# Fitting a nanobody to a YdhG-like protein

The surface this nanobody covers is a patch of beta strands, bordered by loops and a helical stretch that presents a tryptophan. Aromatic and aliphatic side chains sit there alongside charged ones. The patch belongs to a YdhG-like domain-containing protein from Geodermatophilaceae.

Target sequence: MPTDPEADDLLSEHPEAVAATAQRLRTVLLEAHPQLEERVRRGWHSINYRDPVAGFVCAIFPTADRVQLVFEHGARLPDPEGRLSGTGKQVRTLDLTTPEEVDAAVVATFLDHAVELGAALRSR

Starting nanobody: QLQLVESGGGLVQAGGSLRLSCTASGSTYLMGWFRQGPGKEREFVAYIFKDGDVAYYADSVKGRFTISRDNAKNTLYLQMNSLKSEDTAVYYCAALLRIFSEKTVWGKGTRVTVSS

The predicted pose of the binder on its target:
């Protein structure tokens, strides 16, 4: 499991439950797609994830009371159970408040589709 | 090409209130306020997502400041209550056009001075 001191430092500025949820989410993302590059954007308090082929596919935004896993093109991701939030044209989020809410299979499936979509968009 | 214009800064006594505004020339995904006090580096104050009610605040302003936005007017607000001398700073509006934009768009800033 890669450890990124910048991500740990960022998450330490948040409540313990939020930090633990984000740490669990980091683990799930990198286990599902170990090729992802983790990039902390300190000013905006996000941890962005970039695929070599698809480009940026998602970001973790910890907040005061939850963690948002954000998909730029989330409106185009299959979501038959309606788990994603958002009303805009493209962006959707998966909202998580505890590590137990982080379902590895659900997250990995959204991530699989996001990587596939990103790759398809960049090949056009 | 996105432009941000702040207003509402001024001189206020400690314990007072001010409301800052920032008008964007177009739609943005993420907007926020940053500030730079005398002799200090620019620091994060608050941000808010376009489609969400979720806002995040620096600990130093939590409970005293409220960030909000009016998407119909492309306008971001910062309601600052219970102002302290340490809140004296130039306040900058900032935005990301898209969630993964590498470039932050900055306004020119508006000065807030809190006197005793």

All structures and binding effects described here are computed predictions, not measurements. Residues are numbered sequentially along each chain, without an antibody numbering scheme. Each variant is built from the best design so far, called the baseline, and compared with it.

## The CDR3 loop along the target's Arg41 and Glu72

The first variant puts methionine in place of Leu96 in CDR3, the binder's third antigen-binding loop, and predicted affinity falls. Leucine rests against the target's Arg41 and Trp44, while methionine keeps only Trp44. A branched side chain may fill this space better than a flexible, linear one. Leu96 stays.

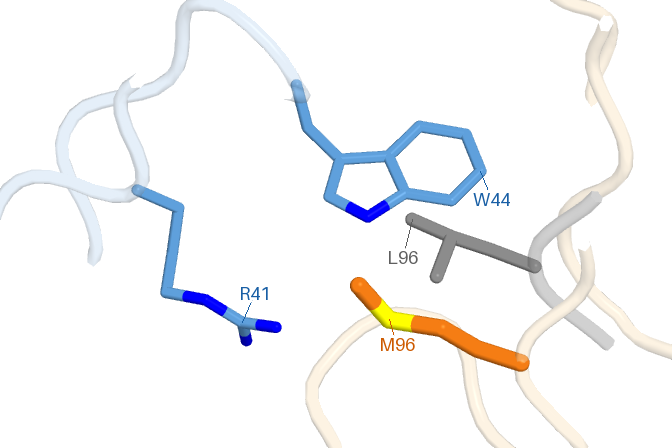
Methionine (orange) in place of Leu96 (gray), with the target's Arg41 and Trp44 in blue. These views use one predicted model apiece and draw its polar contacts as dashes; only those that persist from model to model count as bonds in the text.

A variant with alanine in place of Leu96 and methionine in place of Ser101 is predicted to be the weaker binder. Alanine still meets the target's Trp44 but no longer reaches Arg41. Binder position 101 keeps its hydrogen bond to Arg41, which runs through the backbone. Lost packing is a plausible cause, but the two substitutions cannot be judged separately, and both are dropped.

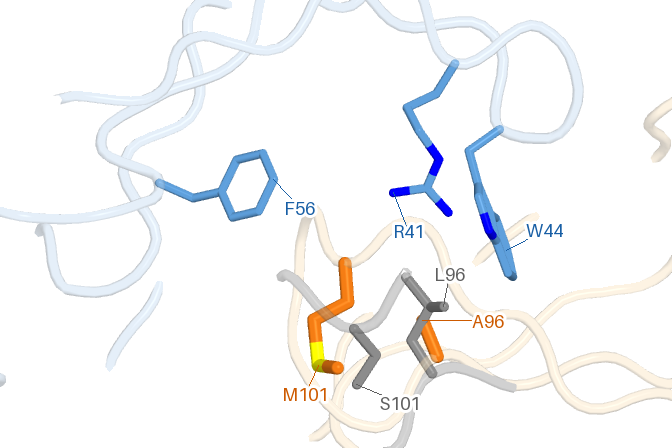
Alanine in place of Leu96 and methionine in place of Ser101 near the target's Arg41, Trp44 and Phe56, with the old binder overlaid on the new pose.

Putting serine in place of Asp51 and aspartate in place of Arg98 hurts modelled binding. The binder's Asp51 only grazes the target's Thr87 and Gly88, and serine makes no lasting contact. Arg98 forms a salt bridge with the target's Glu72, whereas aspartate brings two negative charges together. That repulsion is the likelier cause, though it is not tested alone. Neither substitution is kept.

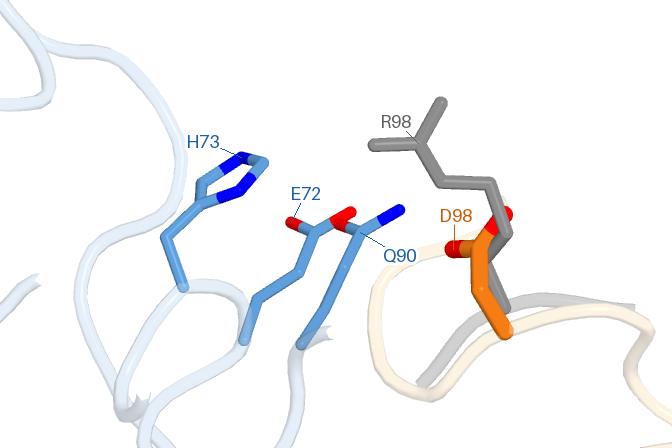
Aspartate in place of Arg98, with the target's Glu72, His73 and Gln90.

For serine in place of Phe100, the prediction is greatly improved binding. Phenylalanine lies across the target's Asn48, Phe56, Val57, Cys58, Ala59 and Glu72. Serine keeps the Phe56 contact and hydrogen-bonds to Glu72, and the binder's Ile99 now reaches Phe56 too. A hydroxyl probably suits the carboxylate better than a bulky nonpolar ring does, however much surface the ring touches. This variant becomes the baseline.

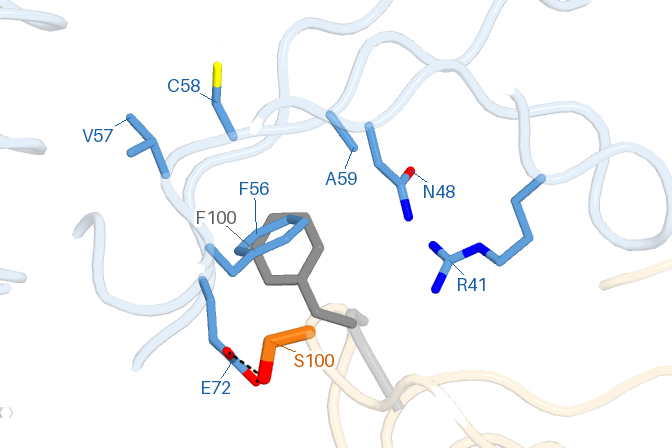
Serine in place of Phe100, with target residues including Asn48, Phe56, Ala59 and Glu72.

With arginine in place of Ser100, computed affinity drops. Arginine still touches the target's Phe56, and it makes both a salt bridge and a backbone hydrogen bond with Glu72. These favorable-looking contacts do not explain the loss, though confining such a long side chain may be costly. Ser100 remains.

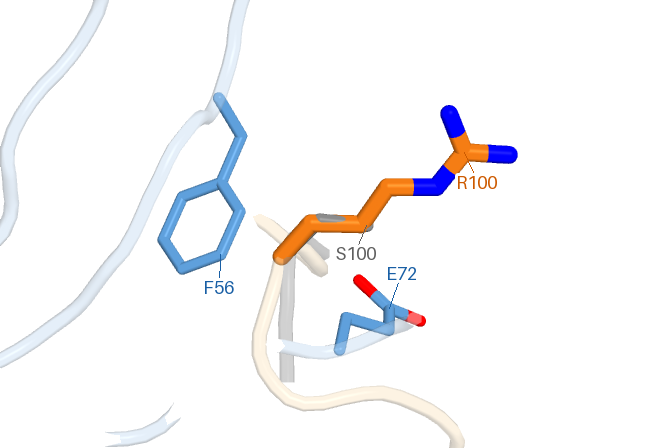
Arginine in place of Ser100, beside the target's Phe56 and Glu72.

## The hydrophobic patch around the target's Trp44 and Phe61

The variant carrying asparagine in place of Leu30 and valine in place of Thr104 is expected to bind far more weakly. In the baseline, Leu30 in CDR1 leans on the target's Trp44 and Phe61, while Thr104 touches Trp44 and hydrogen-bonds to it. Asparagine brings polarity to a greasy contact, and valine lacks threonine's hydroxyl. Either could matter, but no reliable pose emerges, so the new contacts are unknown. The pair is discarded.

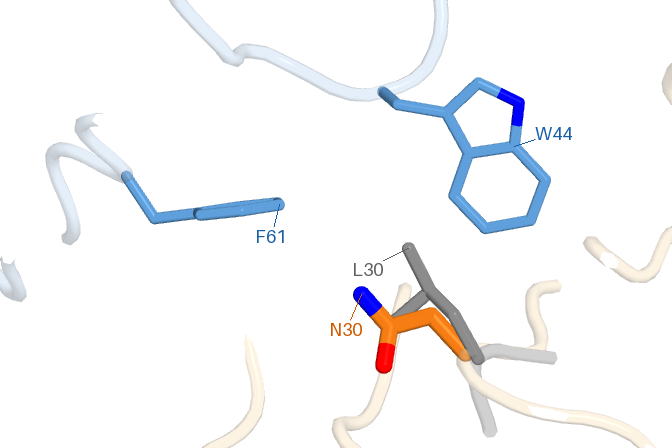
Asparagine in place of Leu30, with the target's Trp44 and Phe61.

Valine in place of Ile99 is about neutral for predicted binding. The shorter residue keeps the target's Phe56 and Val70 and trades Phe61 for Val91. Its backbone still bonds to the target's Arg41, but no longer to Glu72. Elsewhere, the binder's Leu96 gains contact with Arg41 and its Tyr47 loses Phe61. Gains and losses appear to cancel, and the baseline keeps isoleucine.

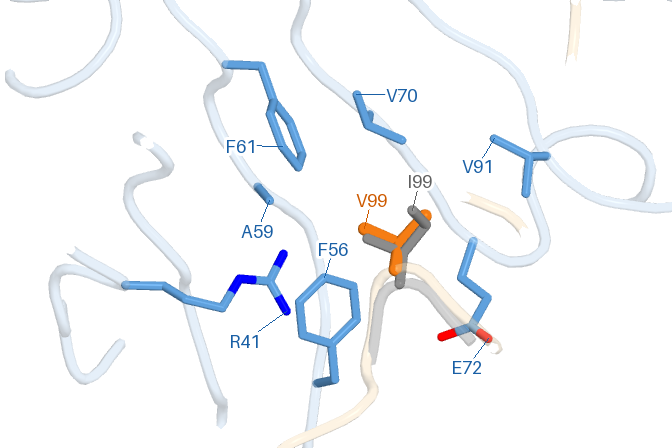
Valine in place of Ile99, among the target's Phe56, Phe61, Val70 and Val91.

## From the edge of CDR2 to the target's strands

The calculation for threonine in place of Ala55 gives improved binding. Alanine, at the end of the binder's CDR2, has no steady contact with the target, and threonine only brushes the target's Thr63. So light a touch does not readily explain the gain. Thr55 joins the baseline.

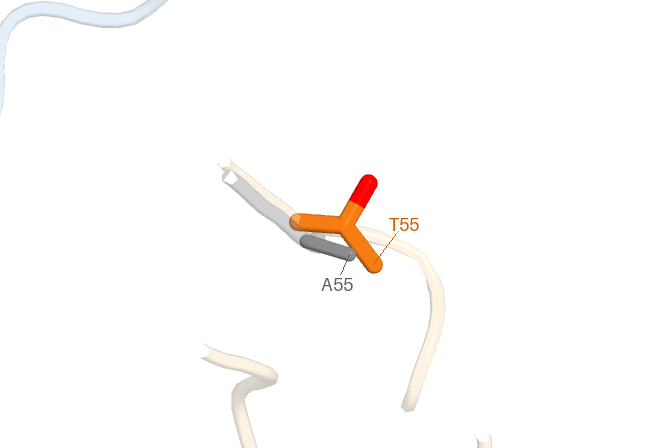
Threonine in place of Ala55, with no target residue close enough to be drawn.

When valine is put in place of Ile99 on this new baseline, predicted affinity falls. Valine again swaps the target's Phe61 for Val91, but this time the binder's Phe49 also loses contact with the target's Val70, which may tip the balance. The substitution is not kept, and its effect evidently depends on the surrounding design.

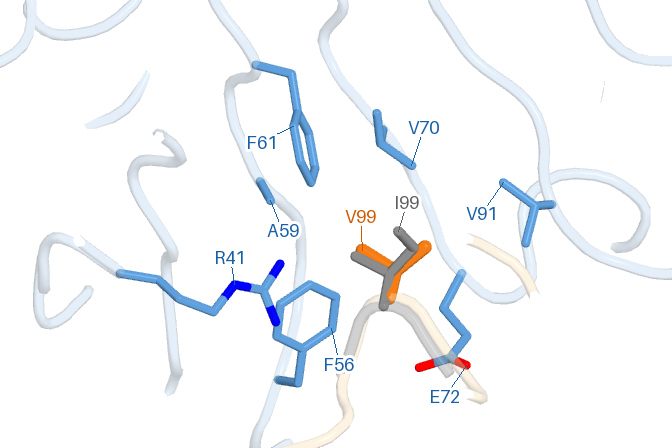
Valine in place of Ile99, with the target's Arg41, Phe61, Val70 and Val91.

Built with leucine in place of Ile99, the next variant is the weaker binder in the model. Leucine retains the target's Phe56, Phe61 and Val70 and the backbone bond to Arg41, and it adds packing and a backbone bond with Glu72. The contacts offer no clear reason for the decline, although leucine branches farther from the backbone and may fit differently. The baseline is unchanged.

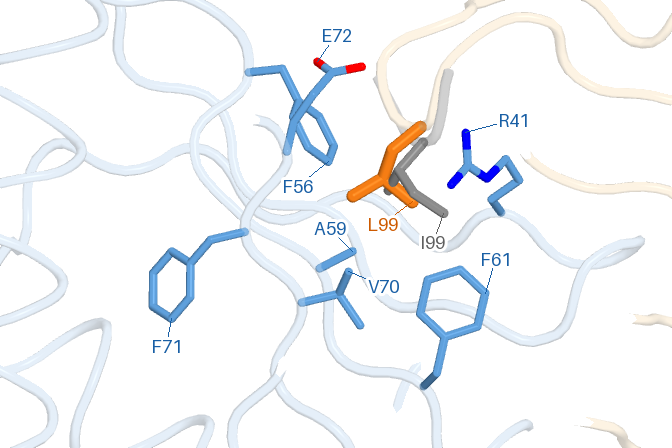
Leucine in place of Ile99, with the target's Phe56, Phe61, Val70 and Glu72.

Proline in place of Tyr56 badly hurts predicted binding. The binder's tyrosine hydrogen-bonds to the target's His14 and sits against His14, His45 and Thr63. Proline keeps only Thr63, and the binder's Phe49 parts from the target's Val70. A new backbone bond from the binder's Ile99 to the target's Glu72 does not compensate. Losing both histidines probably matters, and proline may also strain the backbone. Tyr56 stays.

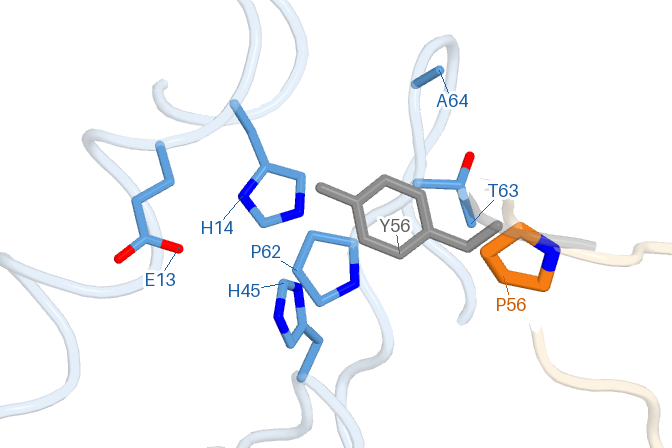
Proline in place of Tyr56, near the target's His14, His45 and Thr63.

For phenylalanine in place of Tyr29 together with valine in place of Ile99, the model gives stronger binding. Tyrosine touches only the target's Val91, whereas phenylalanine also reaches Phe61 and Val70. Valine gives up Phe61 but adds the target's Val91 and Glu72, with a backbone bond to the latter, while the binder's Ser100 loses its own backbone bond to Glu72.

Valine alone is unfavorable on this same baseline, so the gain appears to need Phe29, either by itself or in partnership. Without its hydroxyl, the ring may settle onto the hydrophobic surface that valine leaves open. Both substitutions are carried forward.

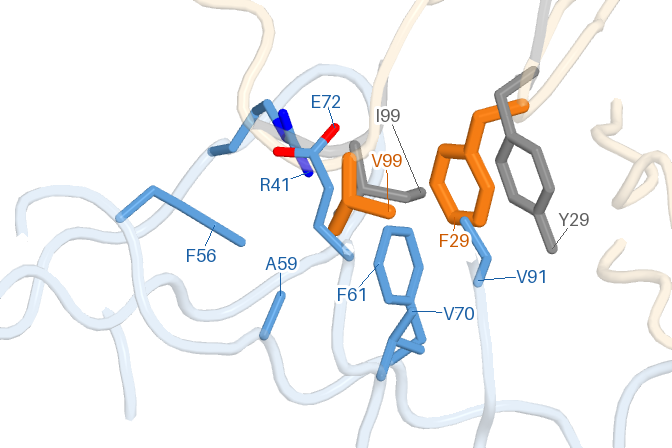
Phenylalanine in place of Tyr29 and valine in place of Ile99, with the target's Phe61, Val70, Glu72 and Val91.

## Framework and CDR3 beside the target's aromatic rings

With serine in place of Tyr47, computed affinity falls sharply. This framework tyrosine spans the target's Trp44 and Phe61, and serine reaches only Trp44. The binder's Val99 also loses its backbone bond to the target's Glu72. Covering both aromatic rings seems to take a large side chain, and Tyr47 is retained.

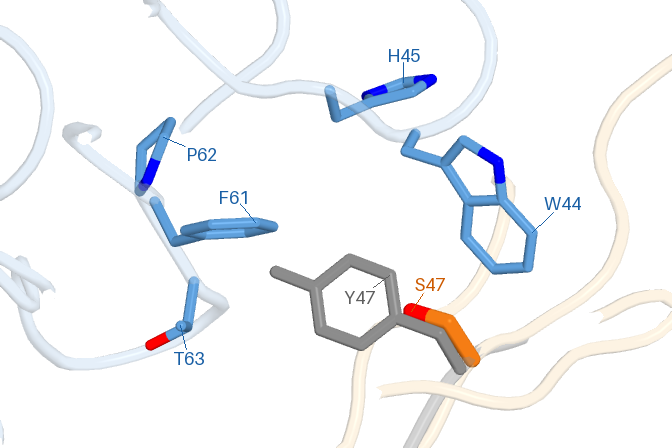
Serine in place of Tyr47, with the target's Trp44, His45, Phe61 and Pro62.

The variant with proline in place of Val99 is predicted to be neither clearly stronger nor weaker. Proline covers the same target residues, Phe56, Val70, Glu72 and Val91, and keeps the backbone bond to Arg41. The backbone bond to Glu72 disappears, consistent with proline's lack of an amide hydrogen, but the binder's Ser100 picks one up. The baseline keeps valine.

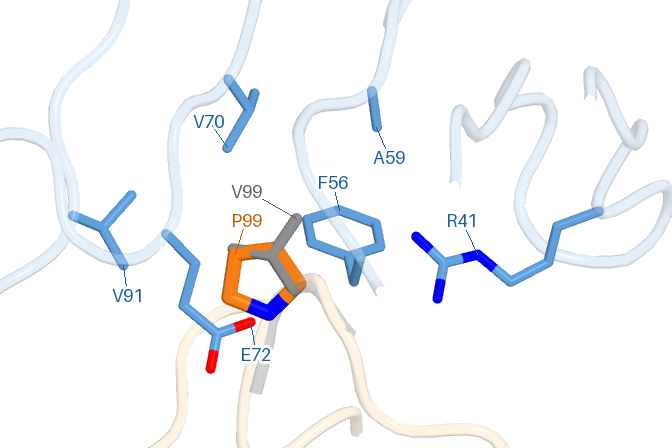
Proline in place of Val99, with the target's Arg41, Phe56, Val70, Glu72 and Val91.

Valine in place of Ala94 hurts modelled binding. Either residue, at the base of CDR3, touches the target's Trp44, so the contacts do not tell them apart. The extra methyl groups may crowd the tryptophan, which other binder side chains already surround. Ala94 stays.

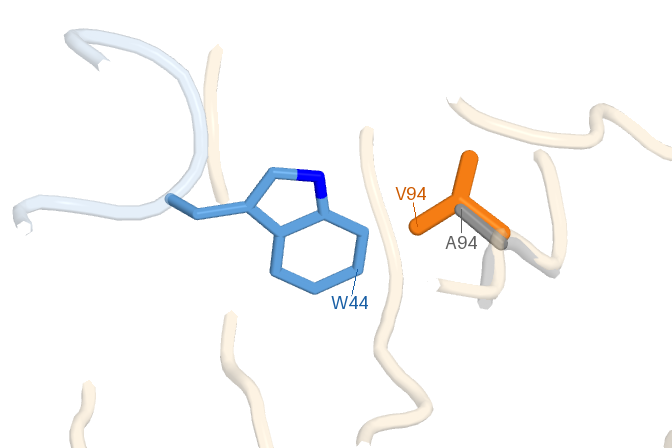
Valine in place of Ala94, beside the target's Trp44.

## CDR2 at the target's Arg66

For glutamine in place of Asp53, predicted binding is essentially unaltered. Aspartate has only a glancing contact with the target's Arg66, and glutamine has no steady partner. The charge seems to contribute little at this rim of the interface, and the substitution is not adopted.

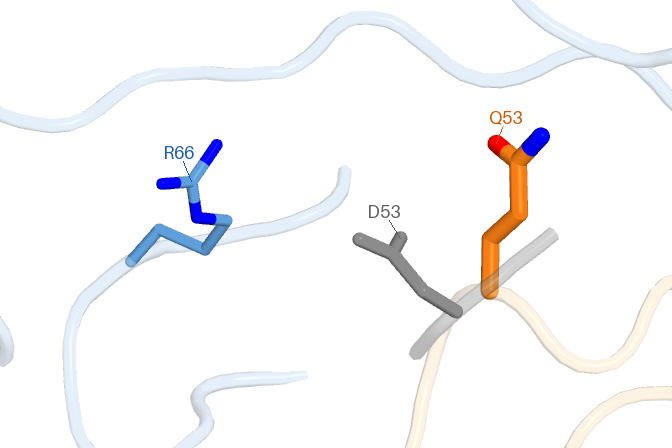
Glutamine in place of Asp53, near the target's Arg66.

## Around the target's Val70 and Glu72

Putting valine in place of Phe29 lowers expected affinity. Valine holds the target's Val91 but loses Phe61 and Val70, which supports the idea that the ring's reach matters. The binder's Leu96 also loses the target's Arg41, while its Ser100 gains a backbone bond to Glu72. Phe29 remains.

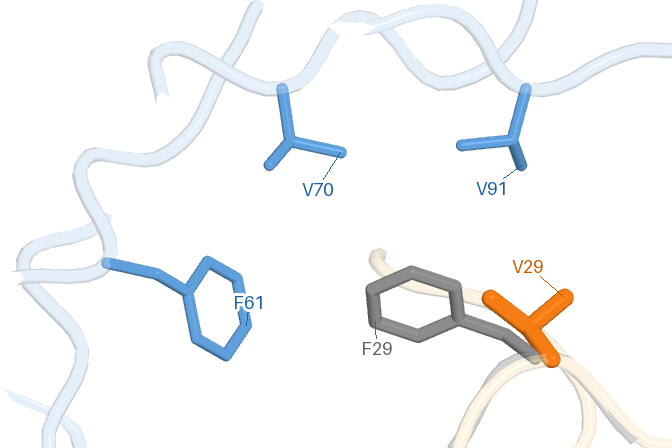
Valine in place of Phe29, with the target's Phe61, Val70 and Val91.

A variant with glutamate in place of Asp53 and isoleucine in place of Ser100 is modelled as a much weaker binder. Glutamate makes no stable contact. Isoleucine touches the target's Phe56 and bonds to Glu72 through the backbone, but cannot supply serine's side-chain hydrogen bond. Since position 53 tolerates glutamine, isoleucine is the stronger suspect, though it is not isolated here. Both are dropped.

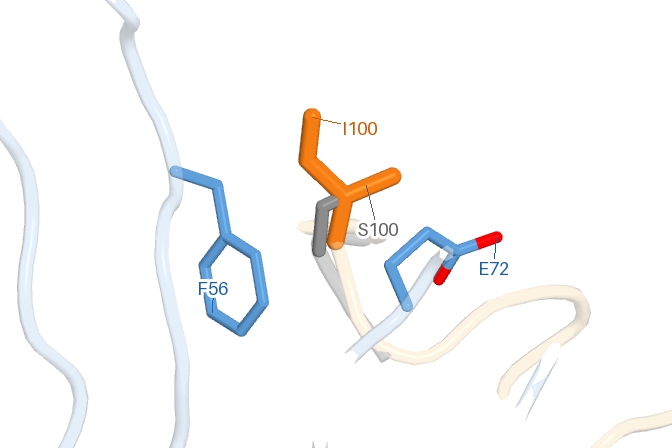
Isoleucine in place of Ser100, with the target's Phe56 and Glu72.

Arginine in place of Val99 severely hurts predicted binding. Valine nestles against the target's Phe56, Val70 and Val91, with backbone bonds to Arg41 and Glu72. A long, charged side chain probably fits poorly in this largely nonpolar spot, but the variant has no trustworthy pose to confirm that. Val99 stays.

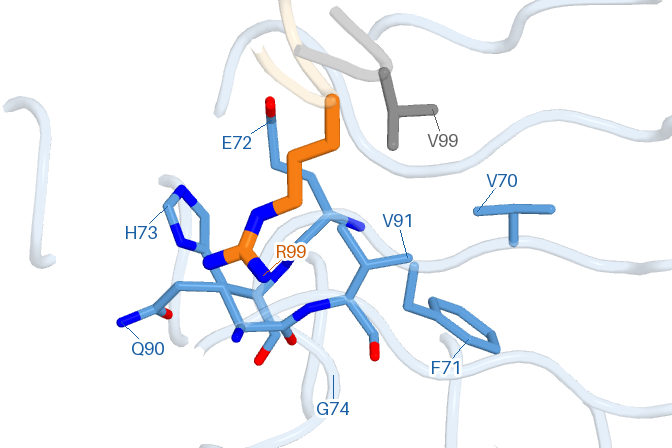
Arginine in place of Val99, overlaid on the earlier design's pose near the target's Val70, Glu72 and Val91.

## The whole interface

The best design overall has phenylalanine in place of Tyr29, threonine in place of Ala55, valine in place of Ile99 and serine in place of Phe100. It is predicted to bind far better than the starting nanobody, and its interface is modelled with confidence.

Final nanobody: QLQLVESGGGLVQAGGSLRLSCTASGSTFLMGWFRQGPGKEREFVAYIFKDGDVTYYADSVKGRFTISRDNAKNTLYLQMNSLKSEDTAVYYCAALLRVSSEKTVWGKGTRVTVSS

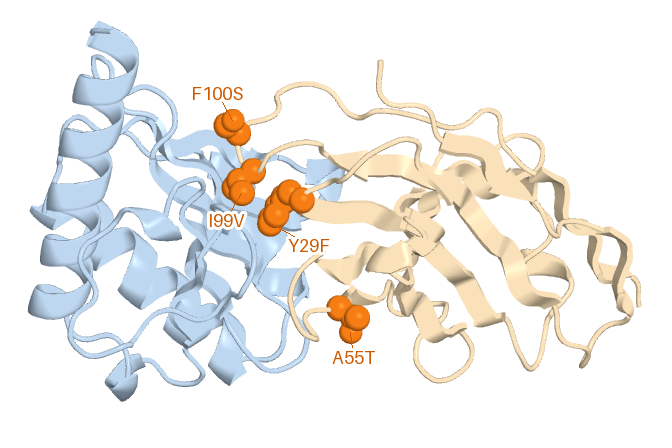
The final complex, with the target in pale blue, the binder in pale orange and the side chains that differ from the start as orange spheres.

The predictions favor a binder that closely covers the target's Trp44, Phe61, Val70 and Val91. That means aromatic rings at the binder's Phe29 and Tyr47, leucine at 96 and a small alanine at 94, with Tyr56 reaching the target's histidines. The binder's Leu30 and Thr104 also line Trp44 and are worth preserving, though they are only tested together. Threonine is favored at 55, for unclear reasons.

In CDR3, the predictions favor a compact nonpolar residue at 99, either valine or proline alongside Phe29, with its backbone bonded to the target's Arg41. Position 100 does best with a small hydroxyl side chain that pairs with the target's Glu72. The changes to avoid are added bulk at binder positions 94 and 100, leucine or arginine at 99, loss of the aromatic rings at 29, 47 and 56, and probably a negative charge at 98.